# Interface mutations in a minibinder against Exosporium protein D

A loop methionine marked the binding site on Exosporium protein D, its side chain surrounded by aromatic residues of the starting 87-residue minibinder. Nearby strands offered phenylalanine and valine side chains, with polar groups among them. All structures and outcomes below were predicted computationally, and none was verified by measurement.

Target sequence: MADYFYKDGKKYYKNQSHSNNQKNNCFIETHTIAGSAENANGNIPVSVFLETTAPQTVFEDFTNNHNKTLIQLFVVGMSAPVQVTILTRRSNVPITTTLQPVQTKIFQVEDFQSLTLTKQEGSTSVVSLFVQKTFCICCNDNNDSCDKYYHECN

Starting binder: HISLLEFLSDEEGLEAAAEFVRDYYRARGVSLTESQLRAVREEIAFHVERAKERGMDEDEFLDYMYEEYFGGNEEAYEQFLAFFRSQ

The two are predicted to dock like this:
Amino acid sequence: MADYFYKDGKKYYKNQSHSNNQKNNCFIETHTIAGSAENANGNIPVSVFLETTAPQTVFEDFTNNHNKTLIQLFVVGMSAPVQVTILTRRSNVPITTTLQPVQTKIFQVEDFQSLTLTKQEGSTSVVSLFVQKTFCICCNDNNDSCDKYYHECN
Amino acid sequence: HISLLEFLSDEEGLEAAAEFVRDYYRARGVSLTESQLRAVREEIAFHVERAKERGMDEDEFLDYMYEEYFGGNEEAYEQFLAFFRSQ
């Protein structure tokens, strides 16, 4: 019997050898994009230095996939407070909050669009940024082509 | 006798200053992780680089750190100076 999964209330078969049905193998991927130190290959620590009160957009997501994005912010040391503004494709209303020095806050959002940091008056603010994305990758068995579609990994 | 800028320009001095900040917050109920301590060290190093770029003398750097690092927090600044003088 072929394996199957549900997507949008419809049944889809995997690895079917004689059917007209195109099979998709879908995997959940988690990528750490920022805020991890690695001495060999690839994760770059991100400290954002805010010297003025001008808003600074520090991370944007231009992918068209549906994803869950985890964002951890730490306001370093003696920093002036920092206003956080998160835009998502899910709502026209920004998520906003203000972080005090030595505060850590974690946000998990769907369809992340952008992260903007705005320093309040005072000392230079430094924010440590950790970003992790979770999304679905679906590949056709026959063609080794991989697309990212929101509903394939429910 | 060395200036604060000379002290923080040395790797051992920079590390000791980051440890001061860790200890300052630990006394106030905040435990910093290793990655958070690295961020503290990076911030102090950033200010040292700014001071060198601008050619600050000792008094200018002290005023700069009070304003730009400590944000006018007199308690933290005075404890930091006491720490530095003990080095």

Each variant was made from the parent, the best design at that point, and compared with it. Mutations always refer to the binder.

## 1. E43→K + A76→S

Predicted affinity fell sharply with E43→K + A76→S. In the parent, E43 on helix 3 lay against target V126, and A76 on helix 5 met target M78. The variant could not be placed reliably on the target, leaving the effects of charge reversal and added polarity unresolved.

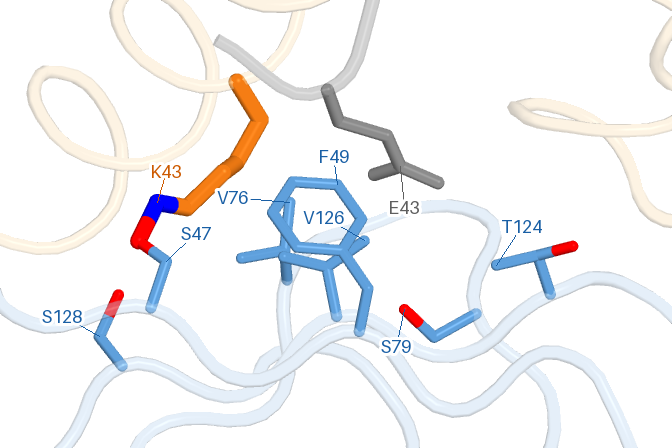
E43→K near target F49, V76 and V126, with the old side chain gray, the new one orange and target residues blue. These views use one predicted model apiece and draw its polar contacts as dashes; the text counts only contacts that most of the models share.

## 2. Q36→R + F46→R

Q36→R + F46→R was expected to hurt binding badly. Binder Q36 had touched target F74 and hydrogen-bonded to target T104, while binder F46 rested on target F49 and E51. No dependable complex emerged; two charged arginines on helix 3 may have suited these aromatic surfaces poorly.

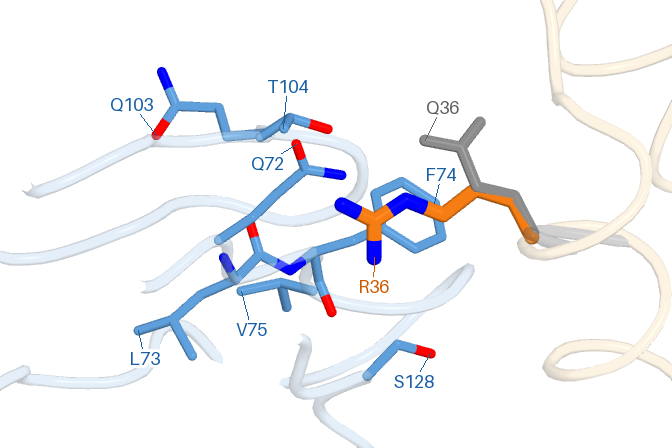
Q36→R, overlaid on the parent's pose, near target F74 and T104.

## 3. E43→L + E68→N

Predicted affinity rose with E43→L + E68→N, and this variant became the parent. L43 kept the contact with target V126 and also reached target F49, plausibly because a hydrocarbon side chain suited this nonpolar patch better than a carboxylate.

On helix 4, N68 retained the backbone-to-backbone hydrogen bond with target T124 but lost the glutamate's additional bond to that residue. Binder Y25 shifted its hydrogen bond from the backbone of target G77 to that of M78. Neither mutation was tested alone, so the gain belonged to the pair.

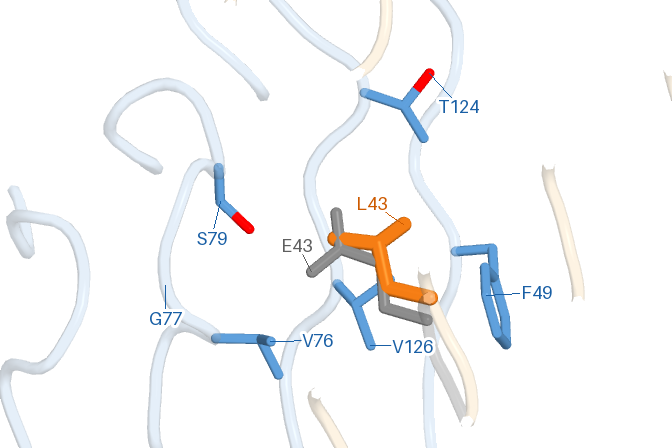
E43→L beside target F49, V76 and V126.

## 4. A39→S + Y69→R

With A39→S + Y69→R, predicted binding was greatly reduced. Binder A39 had sat against target V76, and binder Y69 against target M78. Both mutations brought more polar groups to hydrophobic contacts, a possible cause, although the variant's binding geometry was uncertain.

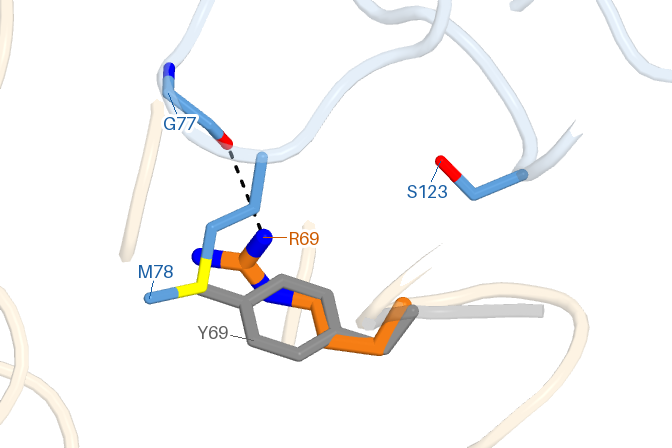
Y69→R near target G77, M78 and S123.

## 5. L32→I + V40→D + F46→R

L32→I + V40→D + F46→R lowered predicted affinity steeply. Binder loop residue 32 remained marginal, grazing target F74. D40 pressed against target V76, which the valine had only brushed, and binder A39 lost its contact there. R46 kept target F49 but not E51, forming no salt bridge despite the opposite charges. Stripping water from an aspartate beside a valine may have been costly.

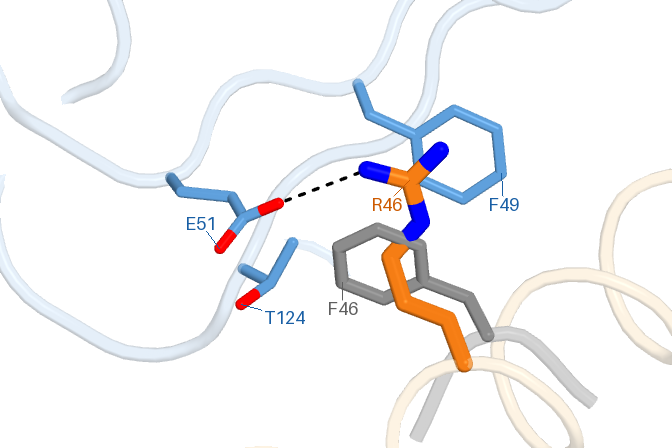
F46→R beside target F49, E51 and T124.

## 6. S35→W + V40→L + F46→H

Predicted binding was much reduced by S35→W + V40→L + F46→H. Whereas S35 had made no lasting contact, W35 lay on target P45, F74 and S128. L40 engaged target V76 and G77, and H46 kept target F49 and E51 while adding a hydrogen bond to the latter. Elsewhere, binder L43 reached target T124, and target M78 gained binder V21 but lost binder A76. These mostly richer contacts did not explain the decline.

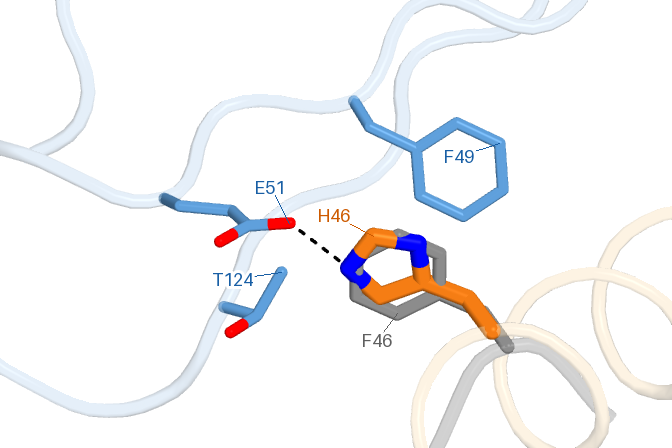
F46→H beside target F49, E51 and T124.

## 7. Q36→V + L43→N + N68→Y

A large drop in predicted affinity followed Q36→V + L43→N + N68→Y. In the parent, Q36 met target F74, L43 met target F49 and V126, and N68 bonded to the backbone of target T124. The variant had no reliable placement. Restoring polarity at position 43 was one possible cause.

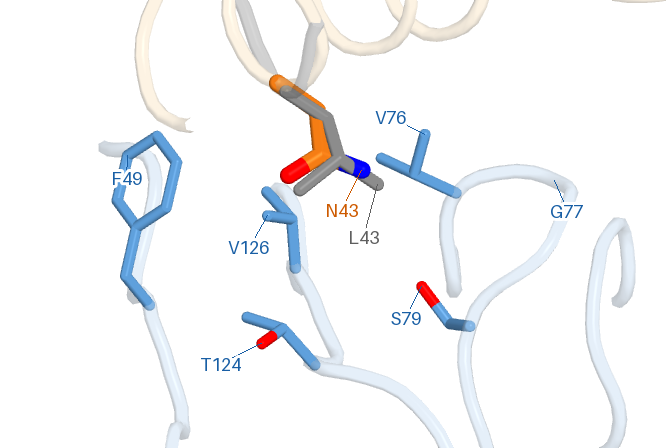
L43→N, overlaid on the parent's pose, near target F49, V76 and V126.

## 8. Y25→W + E42→R + F46→R

Y25→W + E42→R + F46→R was expected to hurt severely. Y25 on helix 2 had nestled against target G77, M78 and V102, and binder E42 had hydrogen-bonded to target S47. The mutations removed the tyrosine hydroxyl, that carboxylate and the ring facing target F49. The modelled complex was too uncertain to show which loss mattered.

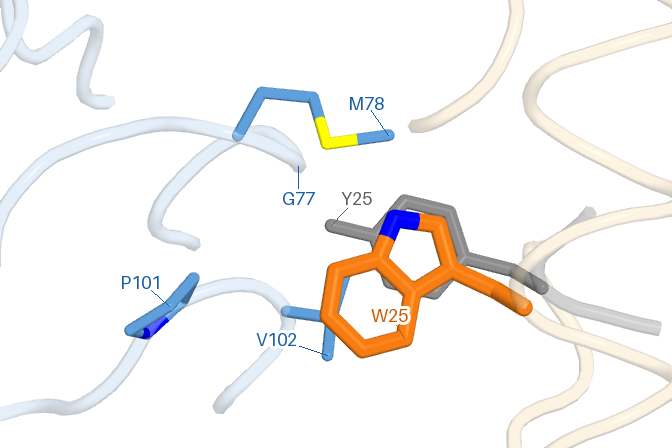
Y25→W near target G77, M78, P101 and V102.

## 9. S35→W + V40→L + L43→M

Predicted binding was improved by S35→W + V40→L + L43→M, and all three were carried forward. W35 again covered target P45, F74 and S128, and L40 firmed up the contact with target V76. M43 gave up target F49 but spanned V76, M78 and V126, while binder V21 joined the cluster around target M78.

Variant 6 had shared the first two mutations, so the contrast lay at positions 43 and 46. Flexible, unbranched methionine may have fitted beside L40 better than leucine did, or keeping F46 may have mattered.

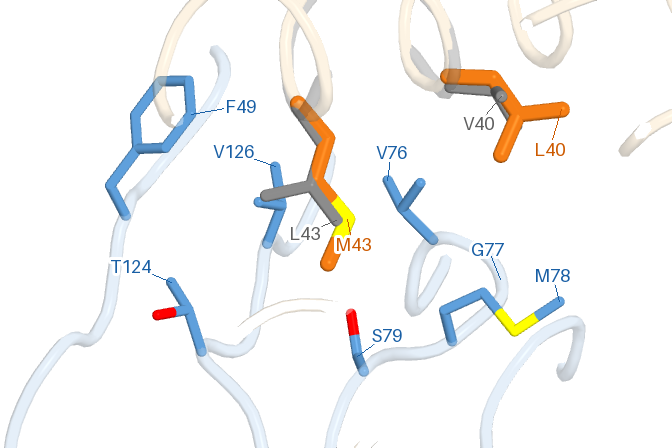
L43→M and V40→L near target V76, M78 and V126.

## 10. M43→L + R50→S

Predicted affinity fell heavily with M43→L + R50→S. L43 held target V126 but lost V76 and M78, and S50 gave up the arginine's salt bridge to target E51. Either loss could have been responsible. Leucine had been acceptable alongside binder V40, but here, as in variant 6, it accompanied L40.

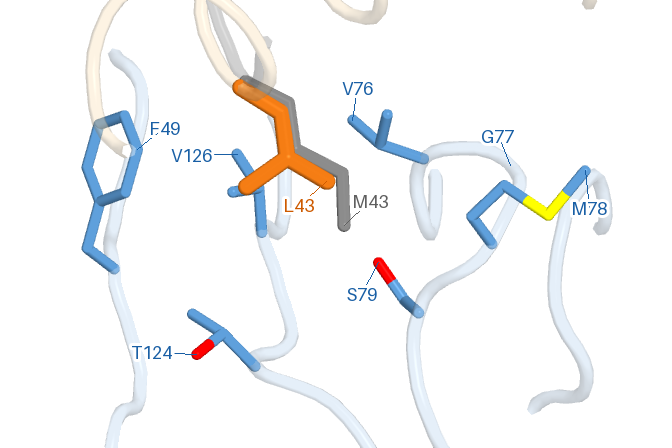
M43→L near target V76, M78 and V126.

## 11. W35→F + R38→V + F46→N

W35→F + R38→V + F46→N strongly reduced predicted binding. The smaller F35 retained target S128 but lost P45 and F74, and V38 lacked the arginine's faint contact with target I44 and P45. N46 touched only target F49. Binder Q36 regained its hydrogen bond to target T104, while binder M43 lost target M78. Thinner hydrophobic coverage was a plausible explanation.

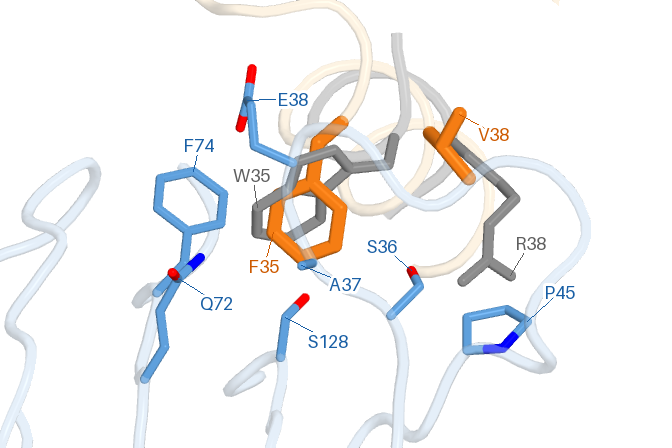
W35→F and R38→V near target P45, F74 and S128.

## 12. A39→L + R41→K + F46→H

Predicted binding was essentially unchanged by A39→L + R41→K + F46→H, and the parent was retained. L39 reached target F74 as well as V76, position 41 stayed out of steady contact, and binder W35 traded target P45 for target E38. H46 lay on target F49 and hydrogen-bonded to target E51. Histidine thus appeared tolerable here, which argued against blaming it alone for variant 6, although L39 could have offset a cost.

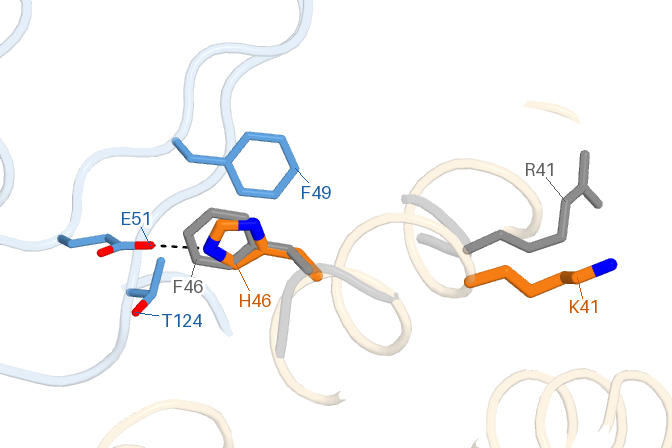
F46→H and R41→K, shown with target F49, E51 and T124.

## 13. R38→W + R50→Y

R38→W + R50→Y brought a steep fall in predicted affinity. Binder R38 had only skimmed target I44 and P45, whereas binder R50 had paired with target E51. No trustworthy pose was obtained, but as in variant 10, a large decline accompanied removal of that salt bridge's positive charge.

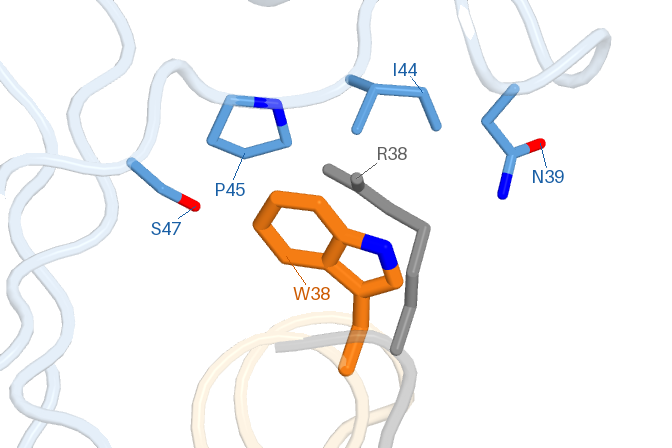
R38→W, overlaid on the parent's pose, near target I44, P45 and S47.

## 14. V30→F + H47→S

V30→F + H47→S was expected to hurt binding substantially. V30, in a binder loop, had contacted target V102, and binder H47 had leaned on target T124. Crowding at the first site or a gap at the second was conceivable, but the variant's position on the target remained unsettled.

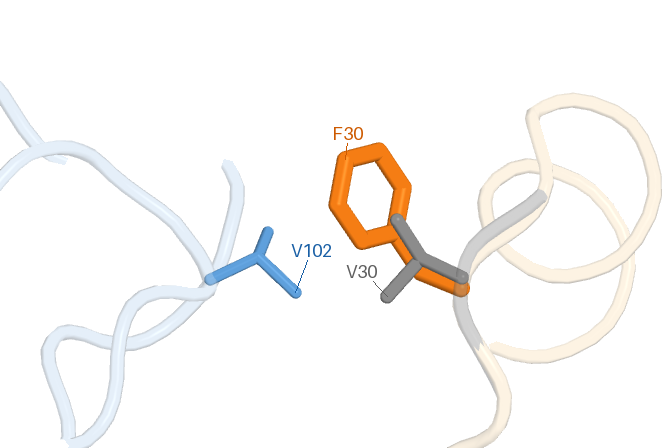
V30→F beside target V102.

## 15. Y25→I + R38→W + E42→F

Predicted affinity was far lower with Y25→I + R38→W + E42→F. The side chains of I25 and F42 could not reproduce the parent's hydrogen bonds to the target's M78 backbone and S47, and W38 added bulk at a marginal contact. Without a credible bound structure, these remained only candidate causes.

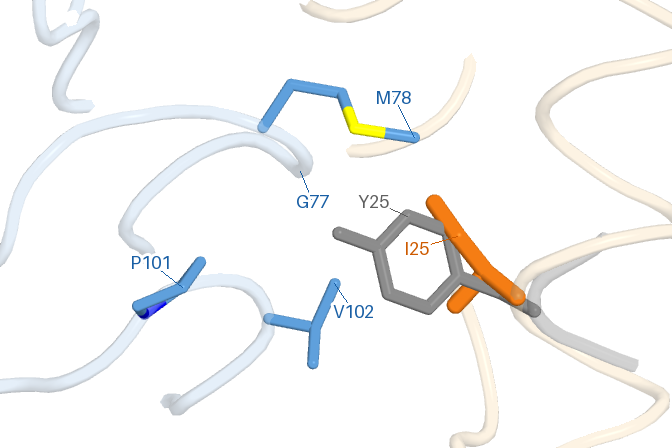
Y25→I, overlaid on the parent's pose, near target G77, M78 and V102.

## The resulting design and the target's preferences

Variant 9 was the best overall, differing from the start by S35→W + V40→L + E43→M + E68→N. Its predicted binding was far better than the starting design's, and its interface was modelled with confidence.

Final binder: HISLLEFLSDEEGLEAAAEFVRDYYRARGVSLTEWQLRALREMIAFHVERAKERGMDEDEFLDYMYENYFGGNEEAYEQFLAFFRSQ

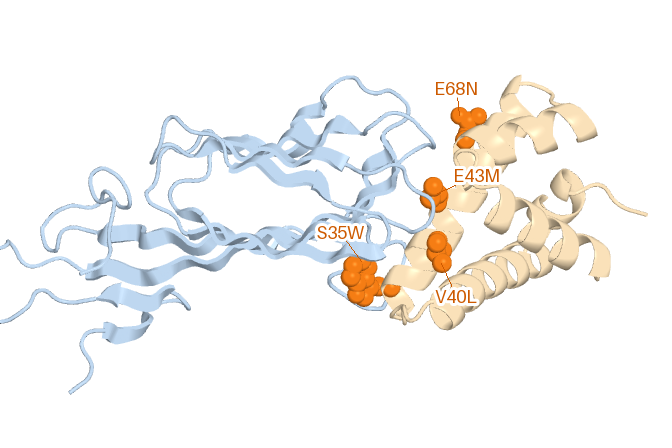
The whole final complex, with the target pale blue, the binder pale orange and side chains that differ from the start as orange spheres.

The predictions favored a hydrophobic enclosure for target M78, built from binder V21, Y24, Y25, M43, Y69, F70 and A76. Along helix 3, they favored a large aromatic at 35 over target P45 and F74, nonpolar side chains at 39 and 40 against target V76, a flexible hydrophobe at 43 reaching target V126, and a ring at 46 against target F49. The preferred design also kept binder V30 against target V102 and binder H47 against target T124. Its polar links ran from binder R50, E42 and Y25 to target E51, S47 and the M78 backbone, respectively, and between the backbones of binder N68 and target T124.

The predictions disfavored variants that put charged or small polar residues on the hydrophobic face, replaced Y25, E42 or R50, or combined leucines at 40 and 43. Because every variant carried several mutations, these preferences remained inferences from combinations.